# Minibinder variants against a bacterial DUF4399 domain-containing protein

The target is a DUF4399 domain-containing protein from bacteria.

Target sequence: MYKFIAVAALVASAAWGTADFAMAAGTPAPSGAYAYIGYPNDGQVVPANKPFRVWFGLRFMGVAPKGVKYPNTGHHHLLIDTDLPPADQEIPSDRNHLHFGAGETETMIQLPPGKHTLQLLMGDYMHVPHQPPVYSKKITVIAR

Starting binder sequence: MRKMKLRIKNKTFILKEKEDGWKLIYSKDGKPEFIIEQTDPPDEGYEQRYKKIKKVDPKDVQLAYAYFDKMVKFFRENPEVLELEVELETEER

Co-folded model of the target and the binder:
């Protein structure tokens, strides 16, 4: 076992994390990245008009809050009863597009009775999808 | 399990090895502010989770990710080292 206590005056020019000059397009995504819904499961019955938990997963990327400009990071957006938005624009923020800019990896939501779809989409530090988009499979839940 | 403590003025980054990944605790002025936790599943890839303890400056999170990557790389390149304490006078950008 080695124990080192090193005191260093370090002046470093870091090109890392600053090489990104994606003009109007989103931030590059790492190969193989995807989001997933850990809970609820596809086809699951959830309570209608009462809060239930949704758990956000992510592979090959890190979760970071809004404003963190670092390679291979982003934050979750939860799409409810809608399709993926355009990949080259800011993700909408409304009742069908919930954003989790504090880096949340779970939330509580409430749905009216009926069938609903849930899907996750990652946004970069400015709420724009990565290139290519990083998202989950769309699942269906039954609120009753 | 491996551990590194990195200190830069009032900021402290503690990386700890887990059975299936790594955990970094960031503190400022002696108070924990957030955790970055990485889980390396049995196949290729990884999953990183960010857990806020307090309202944080995004630049501190950015710095913590950068040091997370550097510290993990260090242990992978130096497998005989189990514990390390490092003090820097200035942040890397």
């Amino acid at each position: 076992m080695y124990k080192f206590i090193a005191v260093a005056a370090l002046v470093a020019s870091a090109a890392w994390g600053t090489a990104d000059f994606a003009m109007a397009a989103g931030t590059p995504a790492p190969s193989g990245a995807y989001a997933y819904i850990g809970y609820p499961n596809d086809g699951q019955v959830v309570p209608a008009n009462k809060p239930f938990r949704v758990w956000f997963g992510l592979r090959f990327m890190g979760v970071a809050p809004k404003g963190v400009k670092y390679p291979n990071t982003g934050h979750h957006h939860l799409l409810i009863d809608t399709d993926l938005p355009p990949a080259d624009q800011e993700i909408p923020s409304d009742r069908n597009h919930l954003h989790f800019g504090a880096g949340e990896t779970e939330t509580m939501i409430q749905l009216p009775p009926g069938k609903h779809t849930l899907q996750l989409l990652m946004g970069d530090y400015m709420h724009v999808p990565h290139q290519p988009p990083v998202y989950s499979k769309k699942i269906t839940v039954i609120a009753r | 399990m491996r551990k590194m403590k990195l200190r830069i003025k009032n900021k402290t980054f503690i990386l700890k090895e887990k059975e299936d990944g790594w955990k970094l605790i960031y503190s400022k002025d002696g108070k924990p502010e957030f955790i970055i936790e990485q889980t390396d599943p049995p196949d290729e890839g990884y999953e990183q989770r960010y857990k806020k303890i307090k309202k944080v400056d995004p630049k501190d999170v950015q710095l913590a990710y950068a040091y997370f990557d550097k510290m993990v790389k260090f242990f992978r390149e130096n497998p005989e080292v189990l514990e390390l304490e490092v003090e820097l006078e200035t942040e890397e950008r």

Each effect reflects how a predictive model rates the interface, so structures and outcomes alike are computed, not measured.

## 1. Pro41Phe

Pro41Phe ranks better than the starting design and becomes the running best. Binder position 41, in strand 4, lies against target Arg59 both before and after the mutation. An aromatic ring offers arginine a broader surface than proline does, and phenylalanine is generally more at home in a strand, so either property may contribute. Binder Arg49 also picks up a contact with target Thr105.

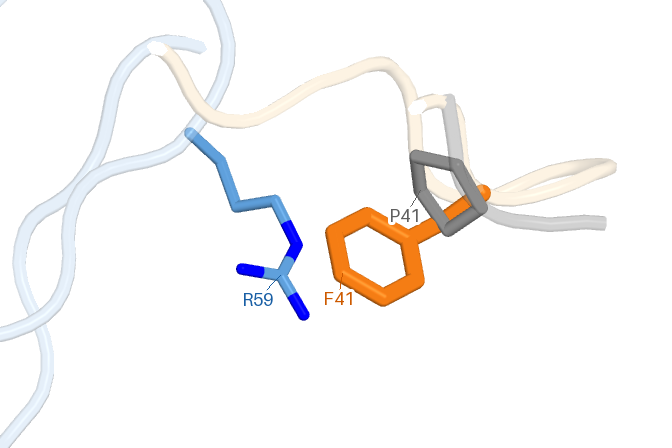
Pro41Phe beside target Arg59, with the old side chain in gray, the new one in orange and the target in blue. Each close-up shows one of several predicted models, with close polar atoms joined by dashes; the text goes by what most predictions agree on, which may be fewer bonds.

## 2. Ala66Val

Ala66Val is predicted to impair binding and is not kept. This position in binder helix 1 touches target Tyr70 with either side chain, but the variant loses the contacts of binder Arg49 with target Thr105 and binder Tyr65 with target Gly62. Valine branches close to the backbone, which tends to suit helices poorly and may disturb how this one sits.

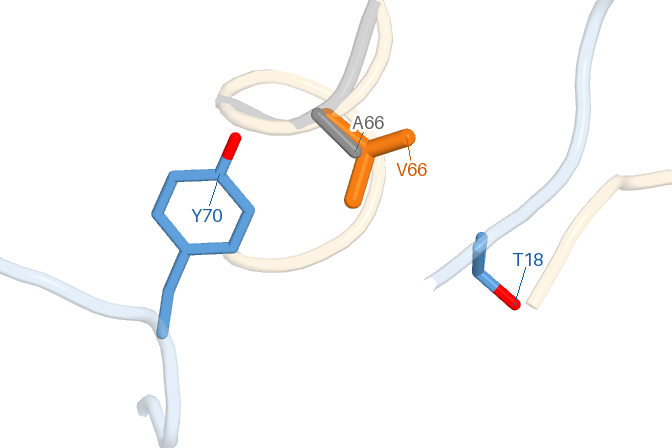
Ala66Val with target Thr18 and Tyr70, the old binder superimposed on the new pose.

## 3. Ala66Ile

Ala66Ile also ranks worse than the running best, so alanine stays. Isoleucine still meets target Tyr70. Elsewhere, binder Tyr50 reaches target Gly103 and binder Leu82 gains a backbone hydrogen bond with target Tyr2, while the one between binder Gln48 and target Val63 disappears. Valine and isoleucine are both larger than alanine and both beta-branched, so these variants cannot separate a problem of size from one of helix preference.

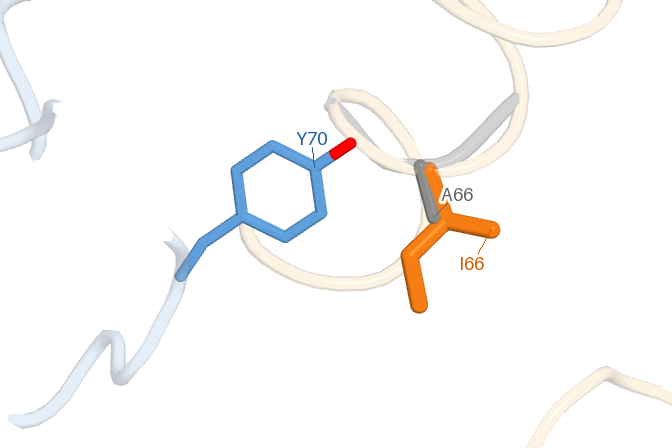
Ala66Ile next to target Tyr70, with the old binder overlaid on the new pose.

## 4. Tyr65Ala

Predicted affinity is far lower with Tyr65Ala, and the mutation is dropped. In the running best, this helix 1 tyrosine rests against target Gly62, Val63, Tyr70 and Thr73, and hydrogen-bonds to the Val63 backbone. With alanine, the binder cannot be placed reliably on the target, so there are no new contacts to interpret. The tyrosine probably anchors the helix to this target loop in a way that a methyl group cannot.

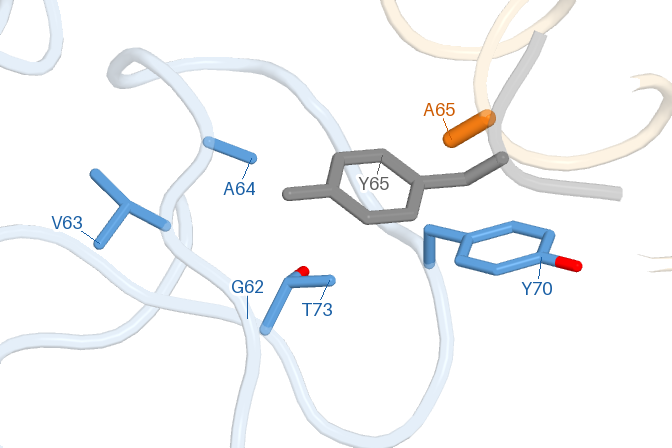
Tyr65Ala among target Gly62, Val63, Ala64, Tyr70 and Thr73.

## 5. Glu47Asp

Glu47Asp is computed to be strongly unfavorable, leaving the running best unchanged. Glutamate, in binder strand 5, forms a hydrogen bond with target Tyr36 and a salt bridge with Arg59, and it touches Leu58. Aspartate preserves the polar interactions but loses Leu58, and binder Arg49 loses its hydrogen bond to the backbone of target Phe56. Since the charge is the same, glutamate's extra methylene seems to matter, for packing or for spacing.

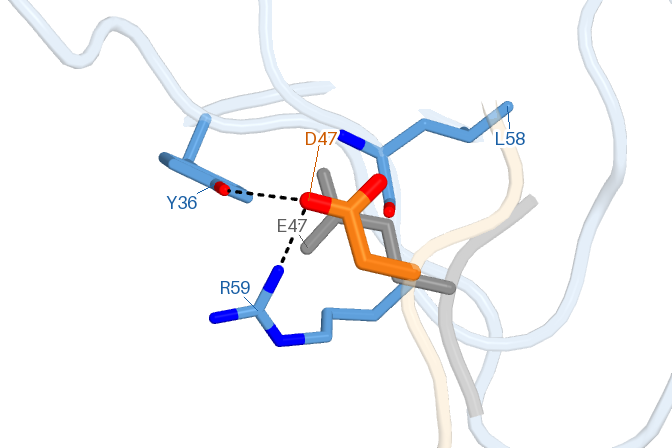
Glu47Asp with target Tyr36, Leu58 and Arg59, the old binder aligned to the new pose.

## 6. Asp69Ile

Asp69Ile is predicted to diminish binding and is set aside. The aspartate in binder helix 1 hydrogen-bonds to target Tyr70, whereas isoleucine makes only nonpolar contact with that residue. A carboxylate is a good partner for a tyrosine hydroxyl, and hydrophobic contact apparently does not make up for its loss.

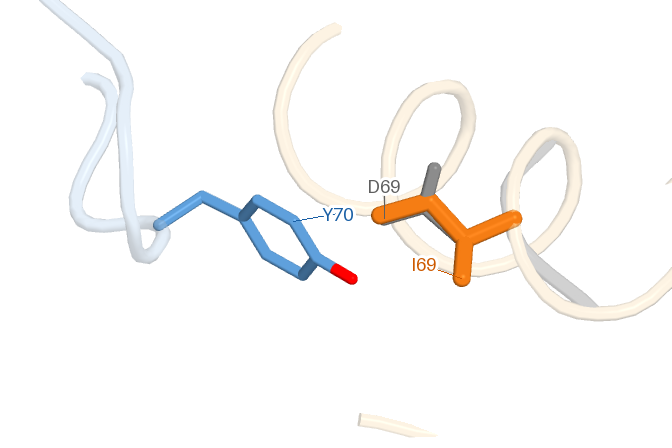
Asp69Ile beside target Tyr70, with the old binder superimposed on the new pose.

## 7. Gln48Thr

Gln48Thr is predicted to improve binding and joins Pro41Phe in the running best. Glutamine, in binder strand 5, touches target Gly62 and pairs through its backbone with Val63. Threonine keeps that pairing and adds a backbone hydrogen bond with target Met61, although binder Tyr65 loses contact with Gly62. Because the new bond joins main-chain atoms, the side chain presumably acts indirectly: threonine favors an extended backbone and may hold the strand in a shape suited to pairing.

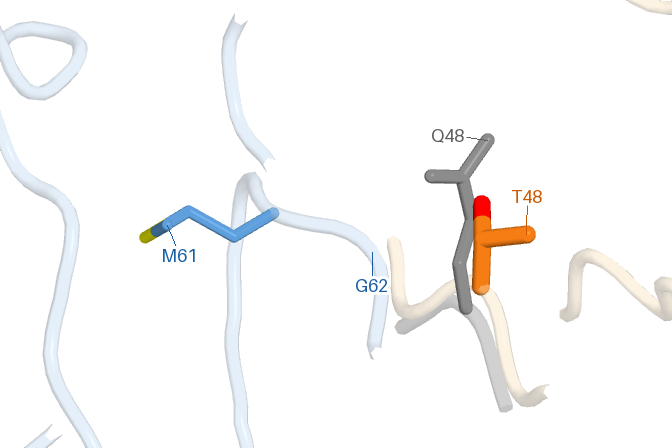
Gln48Thr alongside target Met61 and Gly62.

## 8. Glu47Asp with Thr48 in place

On the updated running best, Glu47Asp again ranks far worse and is discarded. The salt bridge to target Arg59 survives and a hydrogen bond to Tyr36 appears, but contact with Leu58 is lost once more. Binder Thr48 also loses its backbone bonds to target Met61 and Val63, and binder Tyr46 separates from Met61. One reading is that the shorter side chain reaches its polar partners only at the expense of the surrounding strand's fit.

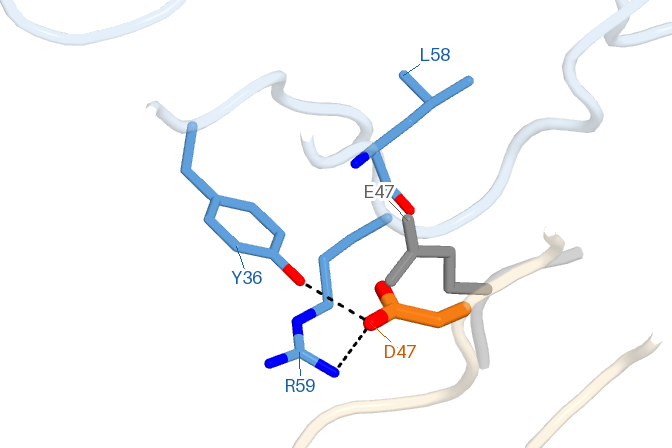
Glu47Asp near target Tyr36, Leu58 and Arg59, with the old binder overlaid on the new pose.

## 9. Gln62Tyr

Gln62Tyr leaves predicted affinity about the same, so the running best keeps glutamine. From binder helix 1, glutamine touches target Lys69 and hydrogen-bonds to its backbone. Tyrosine gives up that bond but spreads over target Trp16, Lys69 and Tyr70, while binder Arg49 loses its bond to the target Phe56 backbone. The wider contact may roughly offset the lost hydrogen bonding.

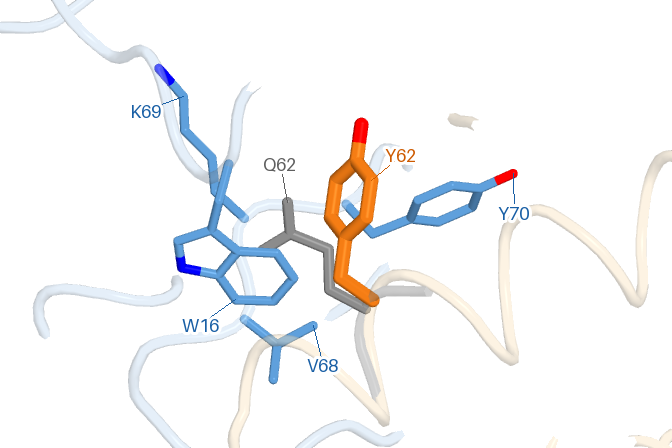
Gln62Tyr with target Trp16, Val68, Lys69 and Tyr70, the old binder aligned to the new pose.

## 10. Tyr65Lys

Tyr65Lys is predicted to impair binding severely and is not carried forward. The binder's tyrosine hydrogen-bonds to the target Val63 backbone and lies against Tyr70 and Thr73, while the lysine variant yields no trustworthy arrangement of the complex. Lysine is long and can donate hydrogen bonds, but it is also flexible and charged. Together with the alanine result, this suggests that the site depends on a rigid ring, its hydroxyl, or both.

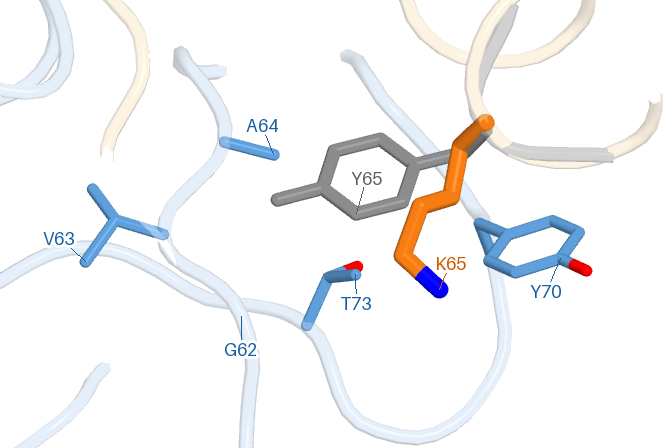
Tyr65Lys placed on the earlier design's pose, with target Gly62, Val63, Ala64, Tyr70 and Thr73.

## 11. Gln62Ser

Gln62Ser ranks far worse, and glutamine stays. Serine retains the hydrogen bond to the backbone of target Lys69, but it no longer nestles against that residue, and the binder shifts on the target. Tyrosine at this position lacks the bond and is tolerated. The comparison suggests that having enough side chain to cover the surface matters more here than the hydrogen bond alone.

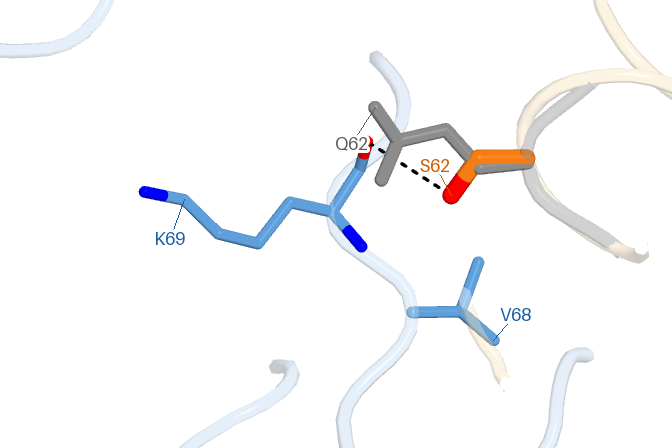
Gln62Ser by target Val68 and Lys69, with the old binder superimposed on the new pose.

## 12. Lys70Glu

Predicted affinity is higher with Lys70Glu, which is added to the running best. The lysine in binder helix 1 has no consistent target contact, whereas glutamate touches Ala9 in the target's N-terminal helical region. Binder Leu6 and Lys59 also meet that region, at Leu10 and Gly17 respectively, and binder Glu47 gains a hydrogen bond to the target Leu58 backbone. The new glutamate forms no salt bridge with the target, so the contacts do not directly explain why reversing the charge helps. It may let the target helix settle closer.

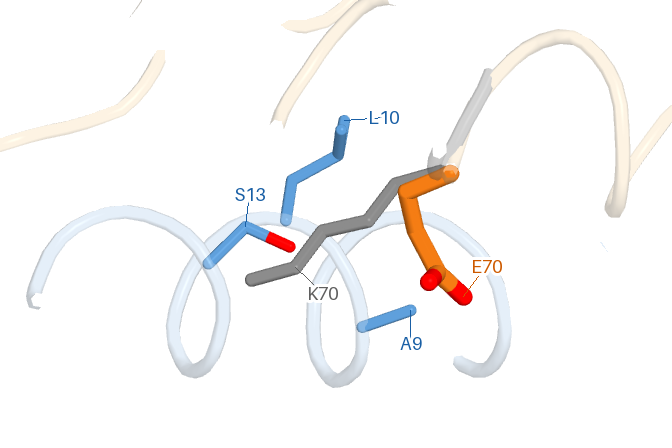
Lys70Glu with target Ala9, Leu10 and Ser13, the old binder overlaid on the new pose.

## 13. Tyr46Met

Tyr46Met is computed to be unfavorable and is not kept. In binder strand 5, tyrosine pairs with the backbone of target Phe60, makes a further hydrogen bond to that backbone, and contacts Phe60 and Met61. Methionine keeps the pairing and the Phe60 contact but loses the side-chain bond and Met61. The bond from binder Glu47 to the target Leu58 backbone also goes. A flexible hydrophobic chain seems to do only part of tyrosine's job.

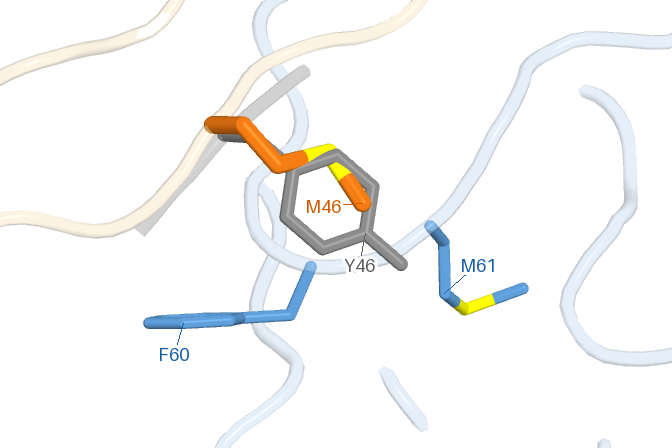
Tyr46Met against target Phe60 and Met61.

## 14. Tyr50Trp

Tyr50Trp is predicted to diminish binding sharply, so tyrosine remains. This strand 5 residue of the binder sits against target Val63 and Pro65, and tryptophan extends that contact to Ala102 and Gly103. However, binder Glu47 loses its hydrogen bond and packing with target Leu58, and binder Thr48 loses its backbone bond to Met61. The larger ring may lever the strand away, costing more than its extra surface brings.

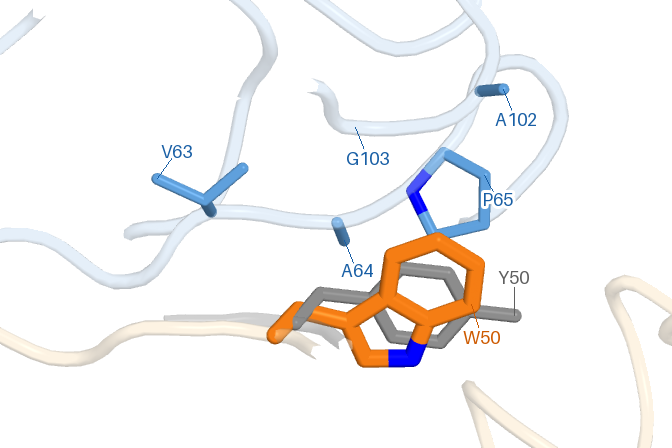
Tyr50Trp among target Val63, Ala64, Pro65, Ala102 and Gly103.

## 15. Tyr50Leu

Tyr50Leu likewise ranks far worse and is dropped. Leucine touches target Pro65 but misses Val63. Binder Glu47 loses its bond to target Leu58, and binder Pro58 and Lys59 lose contact with target Val68 and Gly17, respectively. New interactions of binder Lys52 with target Ala102 and binder Tyr65 with target Val63 do not compensate. With both a larger and a smaller replacement faring poorly, the site appears matched to tyrosine's size and shape.

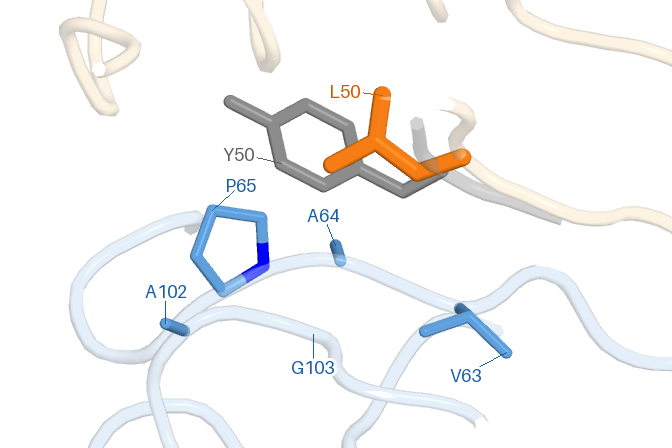
Tyr50Leu with target Val63, Ala64, Pro65, Ala102 and Gly103.

## 16. Leu88Ala

With Leu88Ala, predicted affinity is lower, and the running best stands. Leucine in binder strand 6 contacts Val7, Leu10 and Val11, a hydrophobic patch on the target helix, while alanine makes no lasting contact. Binder Lys59 also loses its contact with target Gly17 and its salt bridge to Asp20. Removing the leucine's bulk probably loosens the hold on this whole stretch of the target.

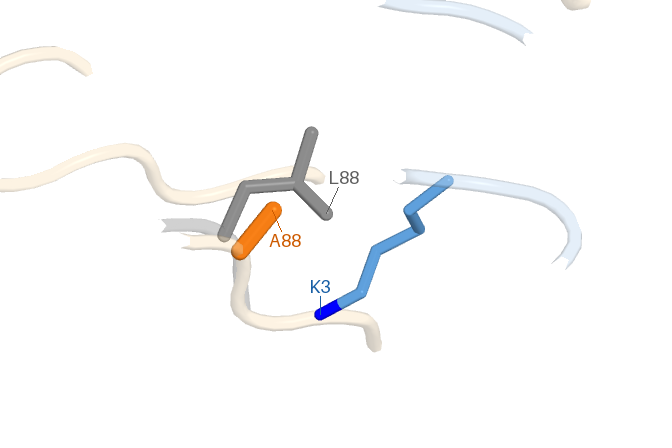
Leu88Ala with target Lys3, the old binder aligned to the new pose.

## 17. Asp69Pro

Asp69Pro is computed to be highly unfavorable and is not adopted. Proline loses both the hydrogen bond and the packing with target Tyr70. Binder Glu70 gains a hydrogen bond to target Ser13, but binder Glu47 and Thr48 lose their bonds to target Leu58 and Met61. Isoleucine also lacks the Tyr70 bond and costs less, though in an earlier background, so proline probably adds a penalty by distorting helix 1.

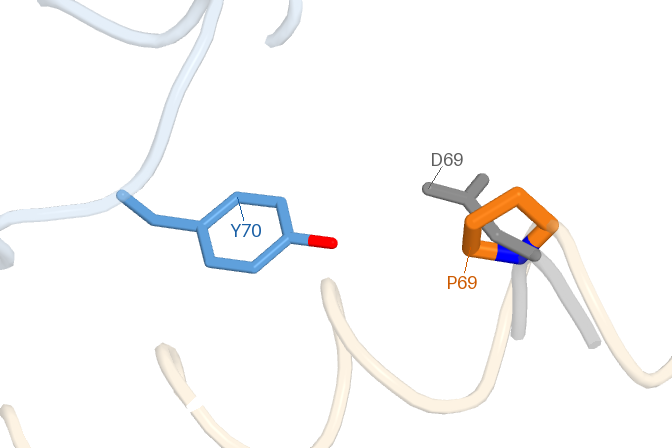
Asp69Pro next to target Tyr70.

## The overall best design

The best design carries Pro41Phe, Gln48Thr and Lys70Glu, and it ranks far better than the start.

Final binder sequence: MRKMKLRIKNKTFILKEKEDGWKLIYSKDGKPEFIIEQTDFPDEGYETRYKKIKKVDPKDVQLAYAYFDEMVKFFRENPEVLELEVELETEER

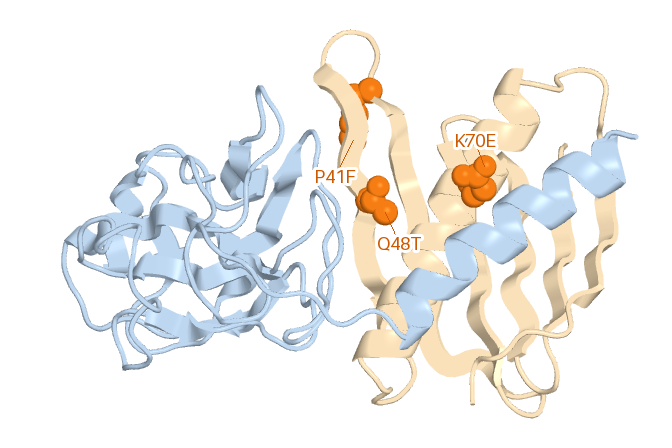
The final complex, with the target in pale blue, the binder in pale orange and the side chains that differ from the start as orange spheres.

## What this target wants from a binder

The predictions favor a binder strand paired closely with the target backbone from Phe60 to Val63. Along that strand, they prefer tyrosine at 46 for packing and hydrogen bonding, glutamate at 47 to reach both target Leu58 and Arg59, strand-forming threonine at 48, and tyrosine at 50 against target Val63 and Pro65. Nearby, phenylalanine is preferred to proline at binder position 41, facing target Arg59.

In binder helix 1, Tyr65 appears to be the main anchor. The predictions also favor a sizable side chain at 62, either glutamine or tyrosine, along with alanine at 66 and a hydrogen-bonding aspartate at 69, these last two facing target Tyr70. Toward the target's N-terminal helix, they prefer glutamate to lysine at binder position 70 and the hydrophobic bulk of leucine at 88.

The binder changes predicted to impair binding are shortening the side chains at 47, 62 or 88, replacing the tyrosines at 46, 50 or 65 with nonaromatic residues, enlarging 50 to tryptophan, and putting beta-branched residues at 66 or isoleucine or proline at 69. Even a conservative mutation, or one that adds local contact, can rank far worse, so the predictions favor side chains that also preserve their neighbors' hold on the target.